User: An aspartate on one helix of the competence protein ComFB, from Clostridia, faces arginines on a 66-residue minibinder designed against it.

The target sequence, possibly one domain of the protein: MKKPVNLAEILVEQMVEEQLAKRTGMCSCDICKADIMAVALNHLPPRYTNTDKGGLYVRAGILDSQLSTDLLVEVSKAIEHIKNNPRHKPNV

The starting binder: GILFRFDDPNLTLEAFRDDDGDGVLAVRYRDGGRTRDLEVILPDVDSDEELIRLARNFARRMLERQ

Here is the predicted structure of the unmutated complex.
């Protein structure tokens, strides 16, 4: 059975990758990224769709839509939460 | 310098460019009676006008989502 895609999940993952690429002092492994994503996504409504164009939407667009801004707000708060409550001690 | 400053009793935000030219939003806000800080890095925002617009929108949404 074909499953729909949550656009918010795709966009949040891209934002987490972009934000962590510029940061030091916290773990950026897949588990810690997933922790950040979970915190952010639990503060956002789901955006289910039957398409795989979500990645092109964020890359092609400027962060000026209310959706994109809300996603960035929640991702930014989630990163600071995990930074202050790490699963792994930072050593990088 | 600071390209944009937003100042509200519950949130202050400063927008500037770092040494690499990336946009930065430095935010201080109240969360459950505590004051917290966060930083947003915006590497692909080429114009200062766009950075200022994004900064203003970020501050507005952050206040409204409290």
């Amino acid at each position: 059975m074909k499953k729909p895609v949550n656009l918010a999940e795709i966009l949040v993952e891209q934002m987490v990758e972009e934000q962590l690429a510029k940061r030091t002092g916290m773990c950026s492994c897949d588990i810690c990224k997933a922790d950040i994503m979970a915190v952010a996504l639990n503060h956002l409504p789901p955006r289910y769709t039957n398409t795989d164009k979500g990645g092109l939407y964020v890359r092609a667009g400027i962060l000026d839509s209310q959706l994109s801004t809300d996603l960035l707000v929640e991702v930014s708060k989630a990163i600071e939460h995990i930074k202050n409550n790490p699963r792994h001690k930072p050593n990088v | 310098g600071i390209l944009f400053r937003f100042d509200d009793p519950n949130l202050t935000l400063e927008a500037f460019r770092d040494d690499d030219g990336d946009g930065v939003l430095a935010v201080r806000y109240r969360d459950g009676g505590r004051t917290r800080d966060l930083e947003v890095i915006l590497p692909d925002v080429d114009s200062d006008e766009e950075l200022i617009r994004l900064a203003r929108n970020f501050a507005r949404r952050m206040l409204e989502r409290q």

How do they meet?

Advisor: That aspartate is the target's D70, paired with R61 and R65 on the binder's helix. The binder's F58 and M62 cover target V73, while its fourth strand forms backbone hydrogen bonds to target Q19 and R23. All structures and binding changes here are computed, with none measured in a laboratory. Each variant mutates the reference, the best binder so far, and replaces it only by doing better.

User: Is D37Y/E39Q expected to enhance or reduce affinity?

Advisor: It is expected to reduce it. On the binder's fourth strand, D37 grazes target E80, and E39's backbone bonds to target R23. The variant cannot be placed reliably, and neither mutation can be singled out.

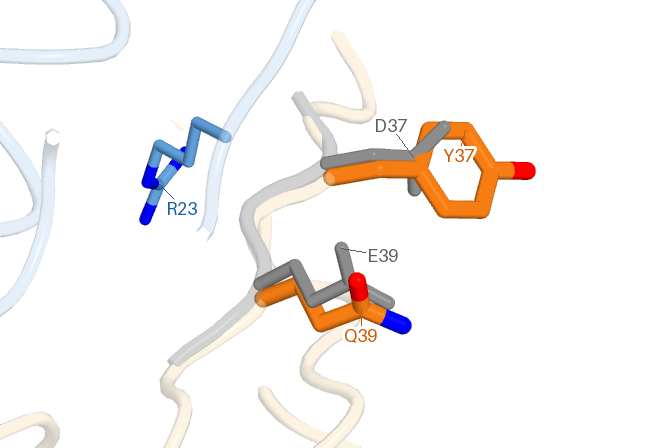
D37Y/E39Q near target R23, with old side chains gray, new ones orange and target residues blue. Each close-up shows one of several predicted models, with close polar atoms joined by dashes; the text goes by what most predictions agree on, which may be fewer bonds.

User: Identify the predicted impact of D44K on binding strength.

Advisor: Predicted strength increases, making this the reference. The binder's loop aspartate has no lasting contact, whereas lysine forms a salt bridge with target E18. A positive charge probably suits that acidic neighbour.

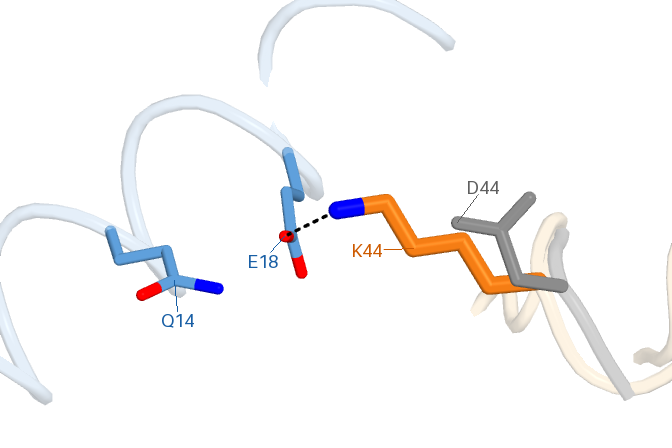
D44K beside target Q14 and E18.

User: Does K44E favour or disfavour binding in the model?

Advisor: It strongly disfavours predicted binding, and no dependable pose emerges. Glutamate cannot replace lysine's bridge to target E18 and may repel it, consistent with lysine also beating aspartate here.

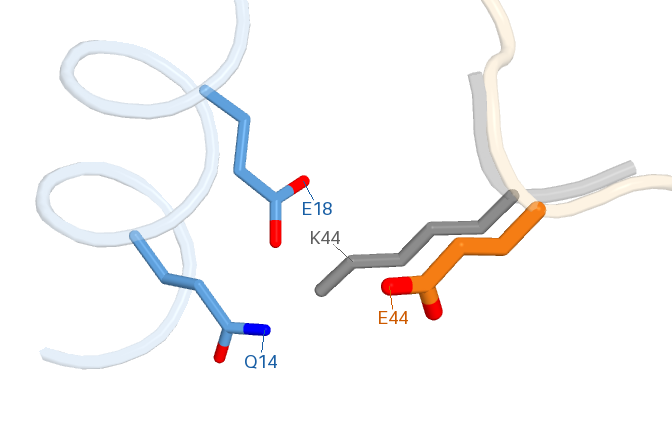
K44E beside target Q14 and E18.

User: Is predicted binding diminished in the R36W/R53P variant?

Advisor: Yes, greatly. The binder's strand residue R36 brushes target N84, and its helical R53 pairs with target D64. The variant's placement is uncertain. Proline removes that charge and may distort the helix, though tryptophan could contribute too.

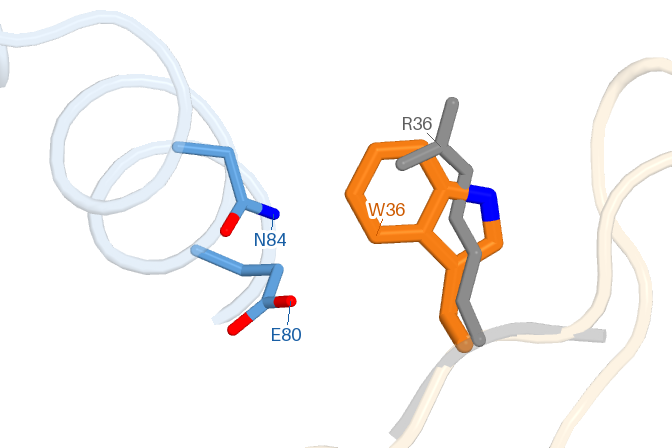
R36W near target E80 and N84, with the variant overlaid on the earlier pose.

User: True or false: relative to the reference, V40I/M62W would favour binding.

Advisor: False; it is predicted to disfavour binding heavily. The binder's V40 rests on target L72, and M62 on target V73 and K77. Both replacements are larger and might crowd this patch, but there is no trustworthy pose to check.

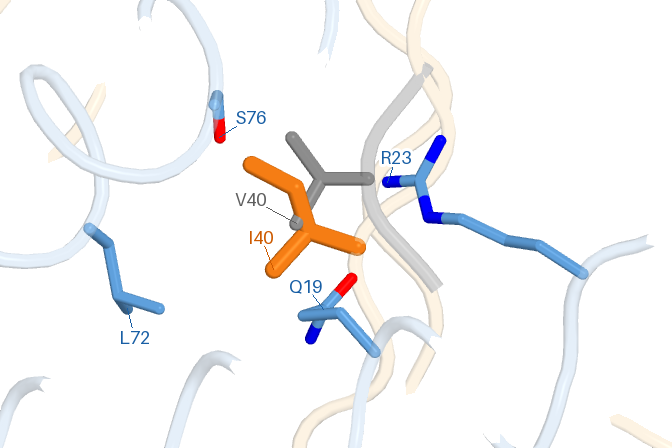
V40I among target Q19, R23, L72 and S76.

User: Indicate whether D20W/R61M raises, lowers or preserves predicted binding.

Advisor: It lowers it sharply, leaving the modelled arrangement unresolved. The binder's loop residue D20 skims target K22, while R61 lies along target Q66 and T69 and bridges to D70. Methionine cannot supply that charge, although its effect is inseparable from the tryptophan's.

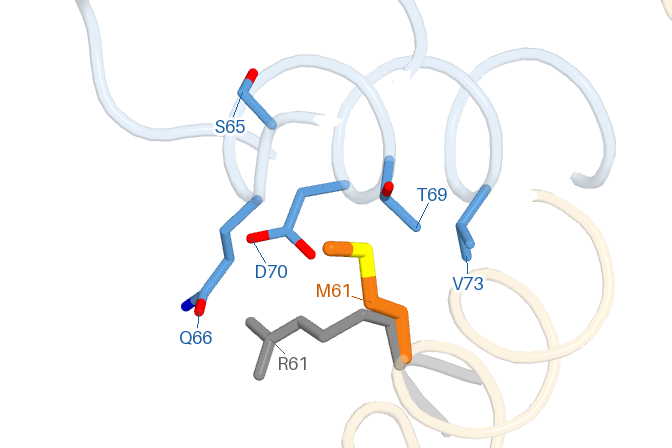
R61M near target Q66, T69 and D70, with the variant overlaid on the earlier pose.

User: Should E39V be affinity-enhancing or affinity-reducing?

Advisor: It is expected to be strongly reducing, with no reliable pose. The binder's E39 bonds to target R23 through its backbone, which valine retains, so that contact does not explain the result. Glutamate's charge may help near the arginine.

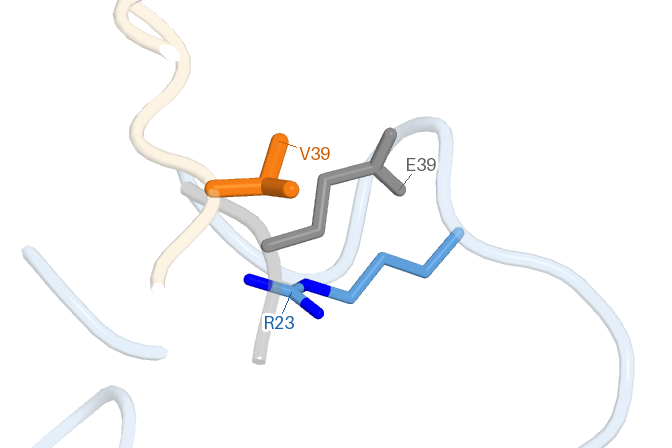
E39V beside target R23.

User: What is the modelled impact of F58K/R65P on binding strength?

Advisor: Modelled strength falls steeply, and the binder finds no convincing position. Its F58 covers target L72 and V73, while R65 bridges to target D70 and E74 and bonds to the H43 backbone. Charge on a hydrophobic patch and proline in a helix are both plausible causes.

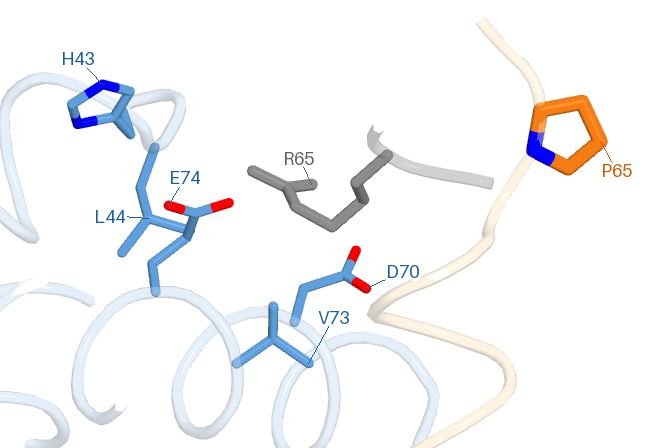
R65P near target H43, D70 and E74, with the variant overlaid on the earlier pose.

User: Comment on whether L38V/I41M favours binding.

Advisor: It is predicted to disfavour binding markedly. On the binder's strand, L38 touches target S76 and K77, while I41 leans on target K22 and bonds through its backbone to Q19. Valine shortens the reach and methionine adds flexibility, but the uncertain pose leaves the cause open.

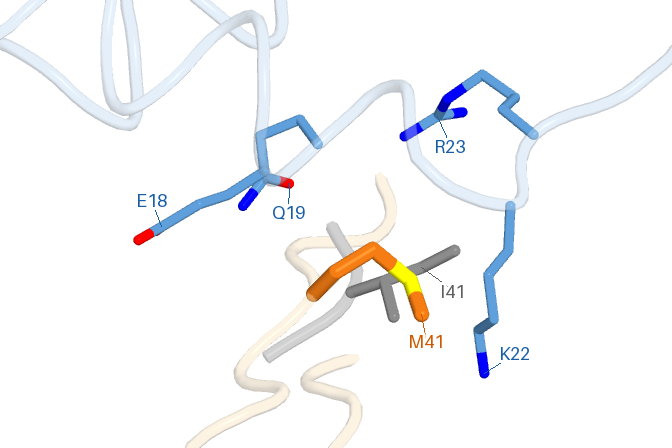
I41M among target E18, Q19, K22 and R23.

User: Does R61E diminish predicted binding?

Advisor: Yes, it does. Glutamate touches target T69, D70 and V73, but replaces arginine's salt bridge with a like charge beside D70. The binder's R65 also loses its bridge to D70, so repulsion may unsettle the neighbourhood.

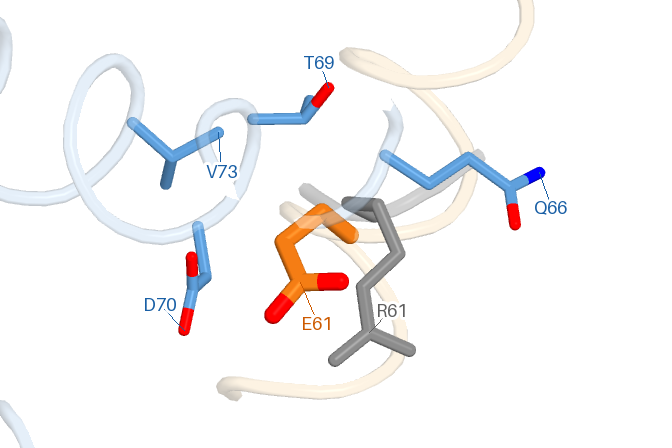
R61E among target Q66, T69, D70 and V73.

User: True or false: N57I would favour binding over the reference.

Advisor: False; predicted binding is much weaker. The binder's helical N57 grazes target D64 and T69, and isoleucine similarly grazes L63 and T69. Binder L42 gains contact with target L63, but K44 loses its bridge to target E18. The binder may shift, though the local contacts hardly explain so large a drop.

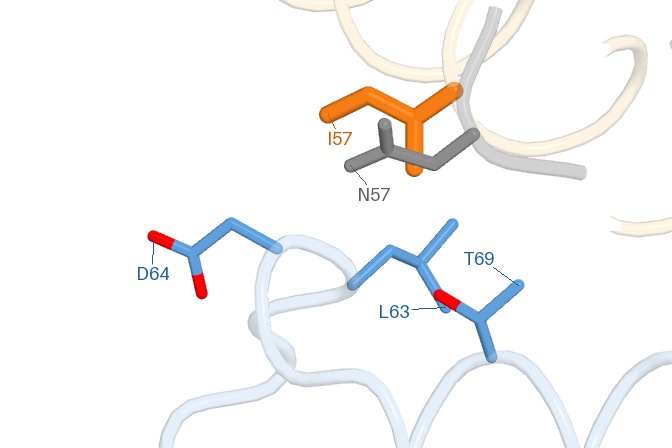
N57I near target L63, D64 and T69.

User: Does V40I/R53D raise, lower or preserve modelled binding?

Advisor: It lowers it severely, with no credible pose. Isoleucine enlarges the binder's contact residue at target L72, and aspartate puts an acid where R53 pairs with target D64. Repulsion is plausible, but V40I features in another poor variant too, so either could be responsible.

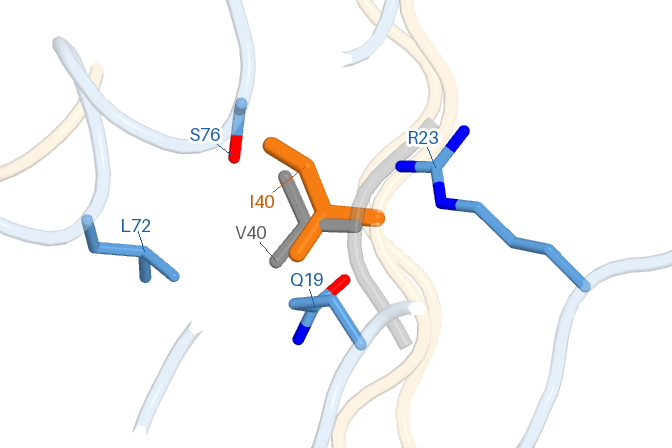
V40I among target Q19, R23, L72 and S76.

User: Is D19A/N57R expected to enhance or reduce affinity?

Advisor: It is expected to enhance it, and both mutations enter the reference. Binder loop position 19 makes no lasting contact either way. Where N57 only skims the surface, arginine lies against target S65 and T69 and hydrogen-bonds to T69. Its reach and polar tip probably help, although D19A may contribute.

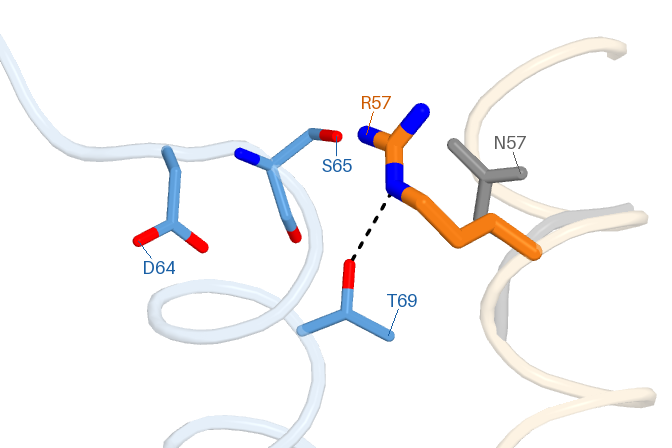
N57R near target D64, S65 and T69.

User: Identify how D37A/R61H affects predicted binding strength.

Advisor: Predicted strength decreases greatly, and placement becomes unreliable. The binder's D37 only brushes target E80, whereas R61 bridges to target D70. Histidine, shorter and mostly neutral, is probably a poor substitute, but this pair does not isolate it.

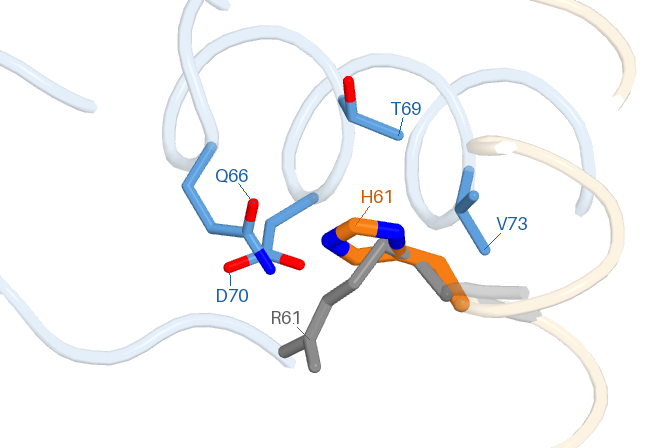
R61H among target Q66, T69, D70 and V73.

User: Does R65M favour or disfavour computed binding?

Advisor: It disfavours it. Methionine touches target D70 and V73 but gives up the salt bridges to D70 and E74 and the bond to H43's backbone. Binder R61 gains packing against D70 while losing Q66, and R57 loses packing against T69. Nonpolar contact apparently cannot replace arginine's polar network.

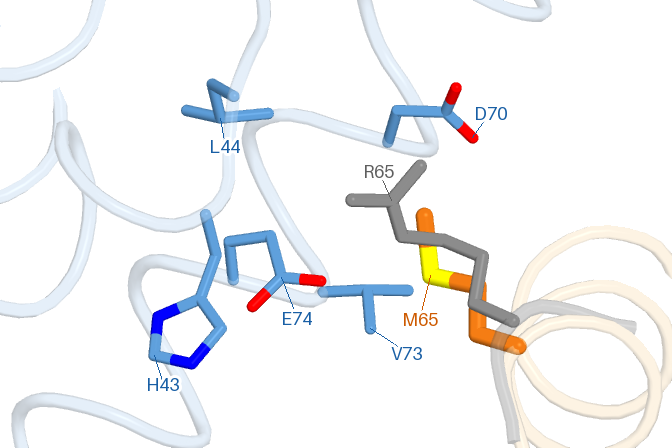
R65M near target H43, D70, V73 and E74.

User: Is modelled binding diminished with Y29D/R57E?

Advisor: Yes, substantially, and the pose is doubtful. The binder's Y29, on its third strand, grazes target K77, while R57 engages target S65 and T69. Adding acids to a face that meets the target's acidic helix may be costly, though their separate effects are unknown.

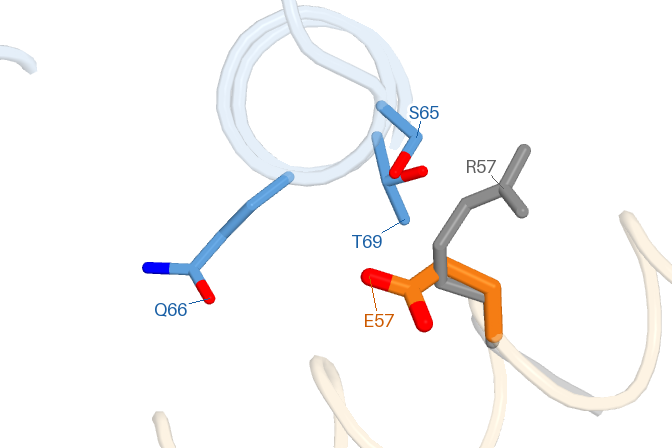
R57E near target S65, Q66 and T69, with the variant overlaid on the earlier pose.

User: True or false: I41Y/F58W would favour binding.

Advisor: False; predicted binding drops considerably. Tyrosine keeps position 41's contacts with target Q19 and K22 and adds R23, while tryptophan keeps L72 and V73 and adds T69. Binder D18 and D20 gain bridges to target K22. However, binder P43, R61 and M62 lose packing against target K22, Q66 and K77 respectively, and binder R65 approaches the like-charged K77. The bulkier rings may displace the binder.

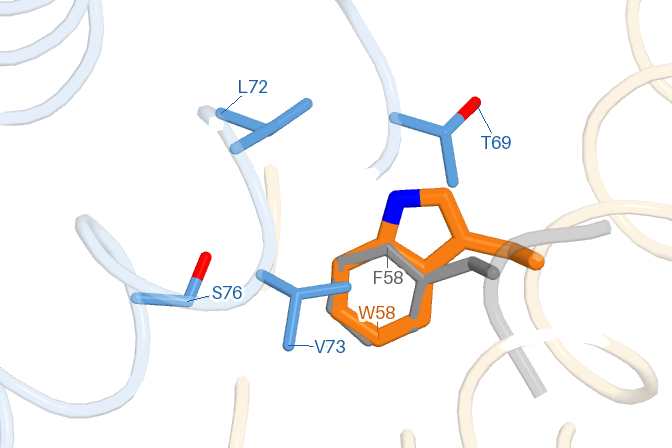
F58W among target T69, L72, V73 and S76.

User: Indicate whether L38S/R61Q raises, lowers or preserves expected binding.

Advisor: It lowers it drastically, with no settled pose. Serine lacks the bulk that binder L38 lays against target S76, K77 and E80, and glutamine lacks R61's charge for target D70. Either loss could matter.

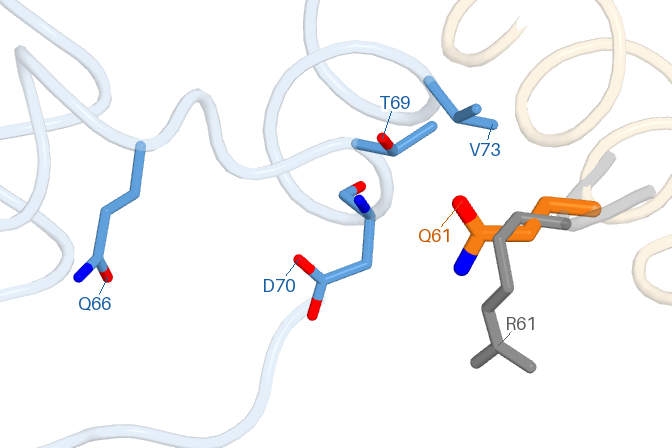
R61Q among target Q66, T69, D70 and V73.

User: Is D8H/L38M expected to enhance or reduce affinity?

Advisor: It is expected to enhance it, so both carry forward. Position 8, on the binder's first strand, has no persistent contact before or after. Methionine keeps leucine's contacts with target S76 and K77 but loses E80, while binder Y29 settles against K77. A flexible side chain may make room for that, though D8H could share the credit.

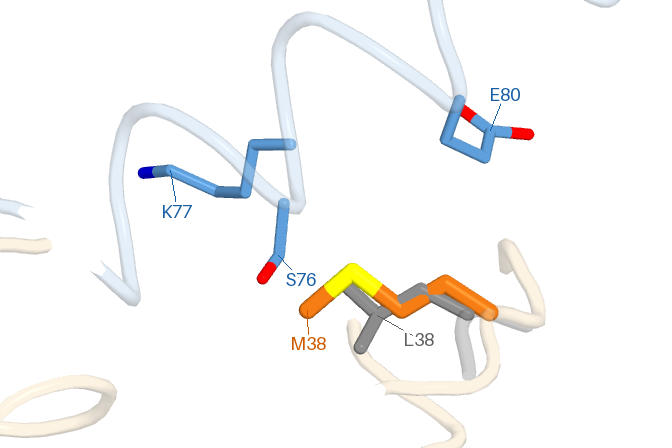
L38M near target S76, K77 and E80.

User: Which design comes out best, and what does this target want?

Advisor: The best carries D8H/D19A/L38M/D44K/N57R, with a confidently modelled interface and far better predicted binding than the start.

Its sequence: GILFRFDHPNLTLEAFRDADGDGVLAVRYRDGGRTRDMEVILPKVDSDEELIRLARRFARRMLERQ

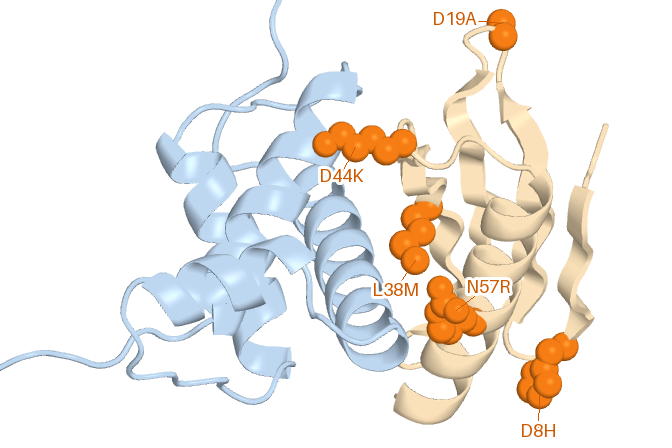
The final complex, with the target pale blue, the binder pale orange and side chains differing from the start as orange spheres.

The predictions favour positive binder side chains opposite the target's acids: K44 for E18, R61 for D70, and R65 for D70 and E74. Single mutations support each. They also favour R57 reaching target T69, though it arrives with another mutation.

The best design covers target L72 and V73 with hydrophobic V40, F58 and M62, and meets target K77 with M38, M62 and Y29. Its E39 and I41 anchor the strand through backbone bonds to target R23 and Q19, and its D22 pairs with target K22.

The predictions argue against acids at binder positions 44 and 61, methionine at 65, valine at 39 and isoleucine at 57. More tentatively, since the evidence comes from paired mutations, they discourage helix prolines, shorter side chains at 38, and extra bulk at 40, 41, 58 and 62.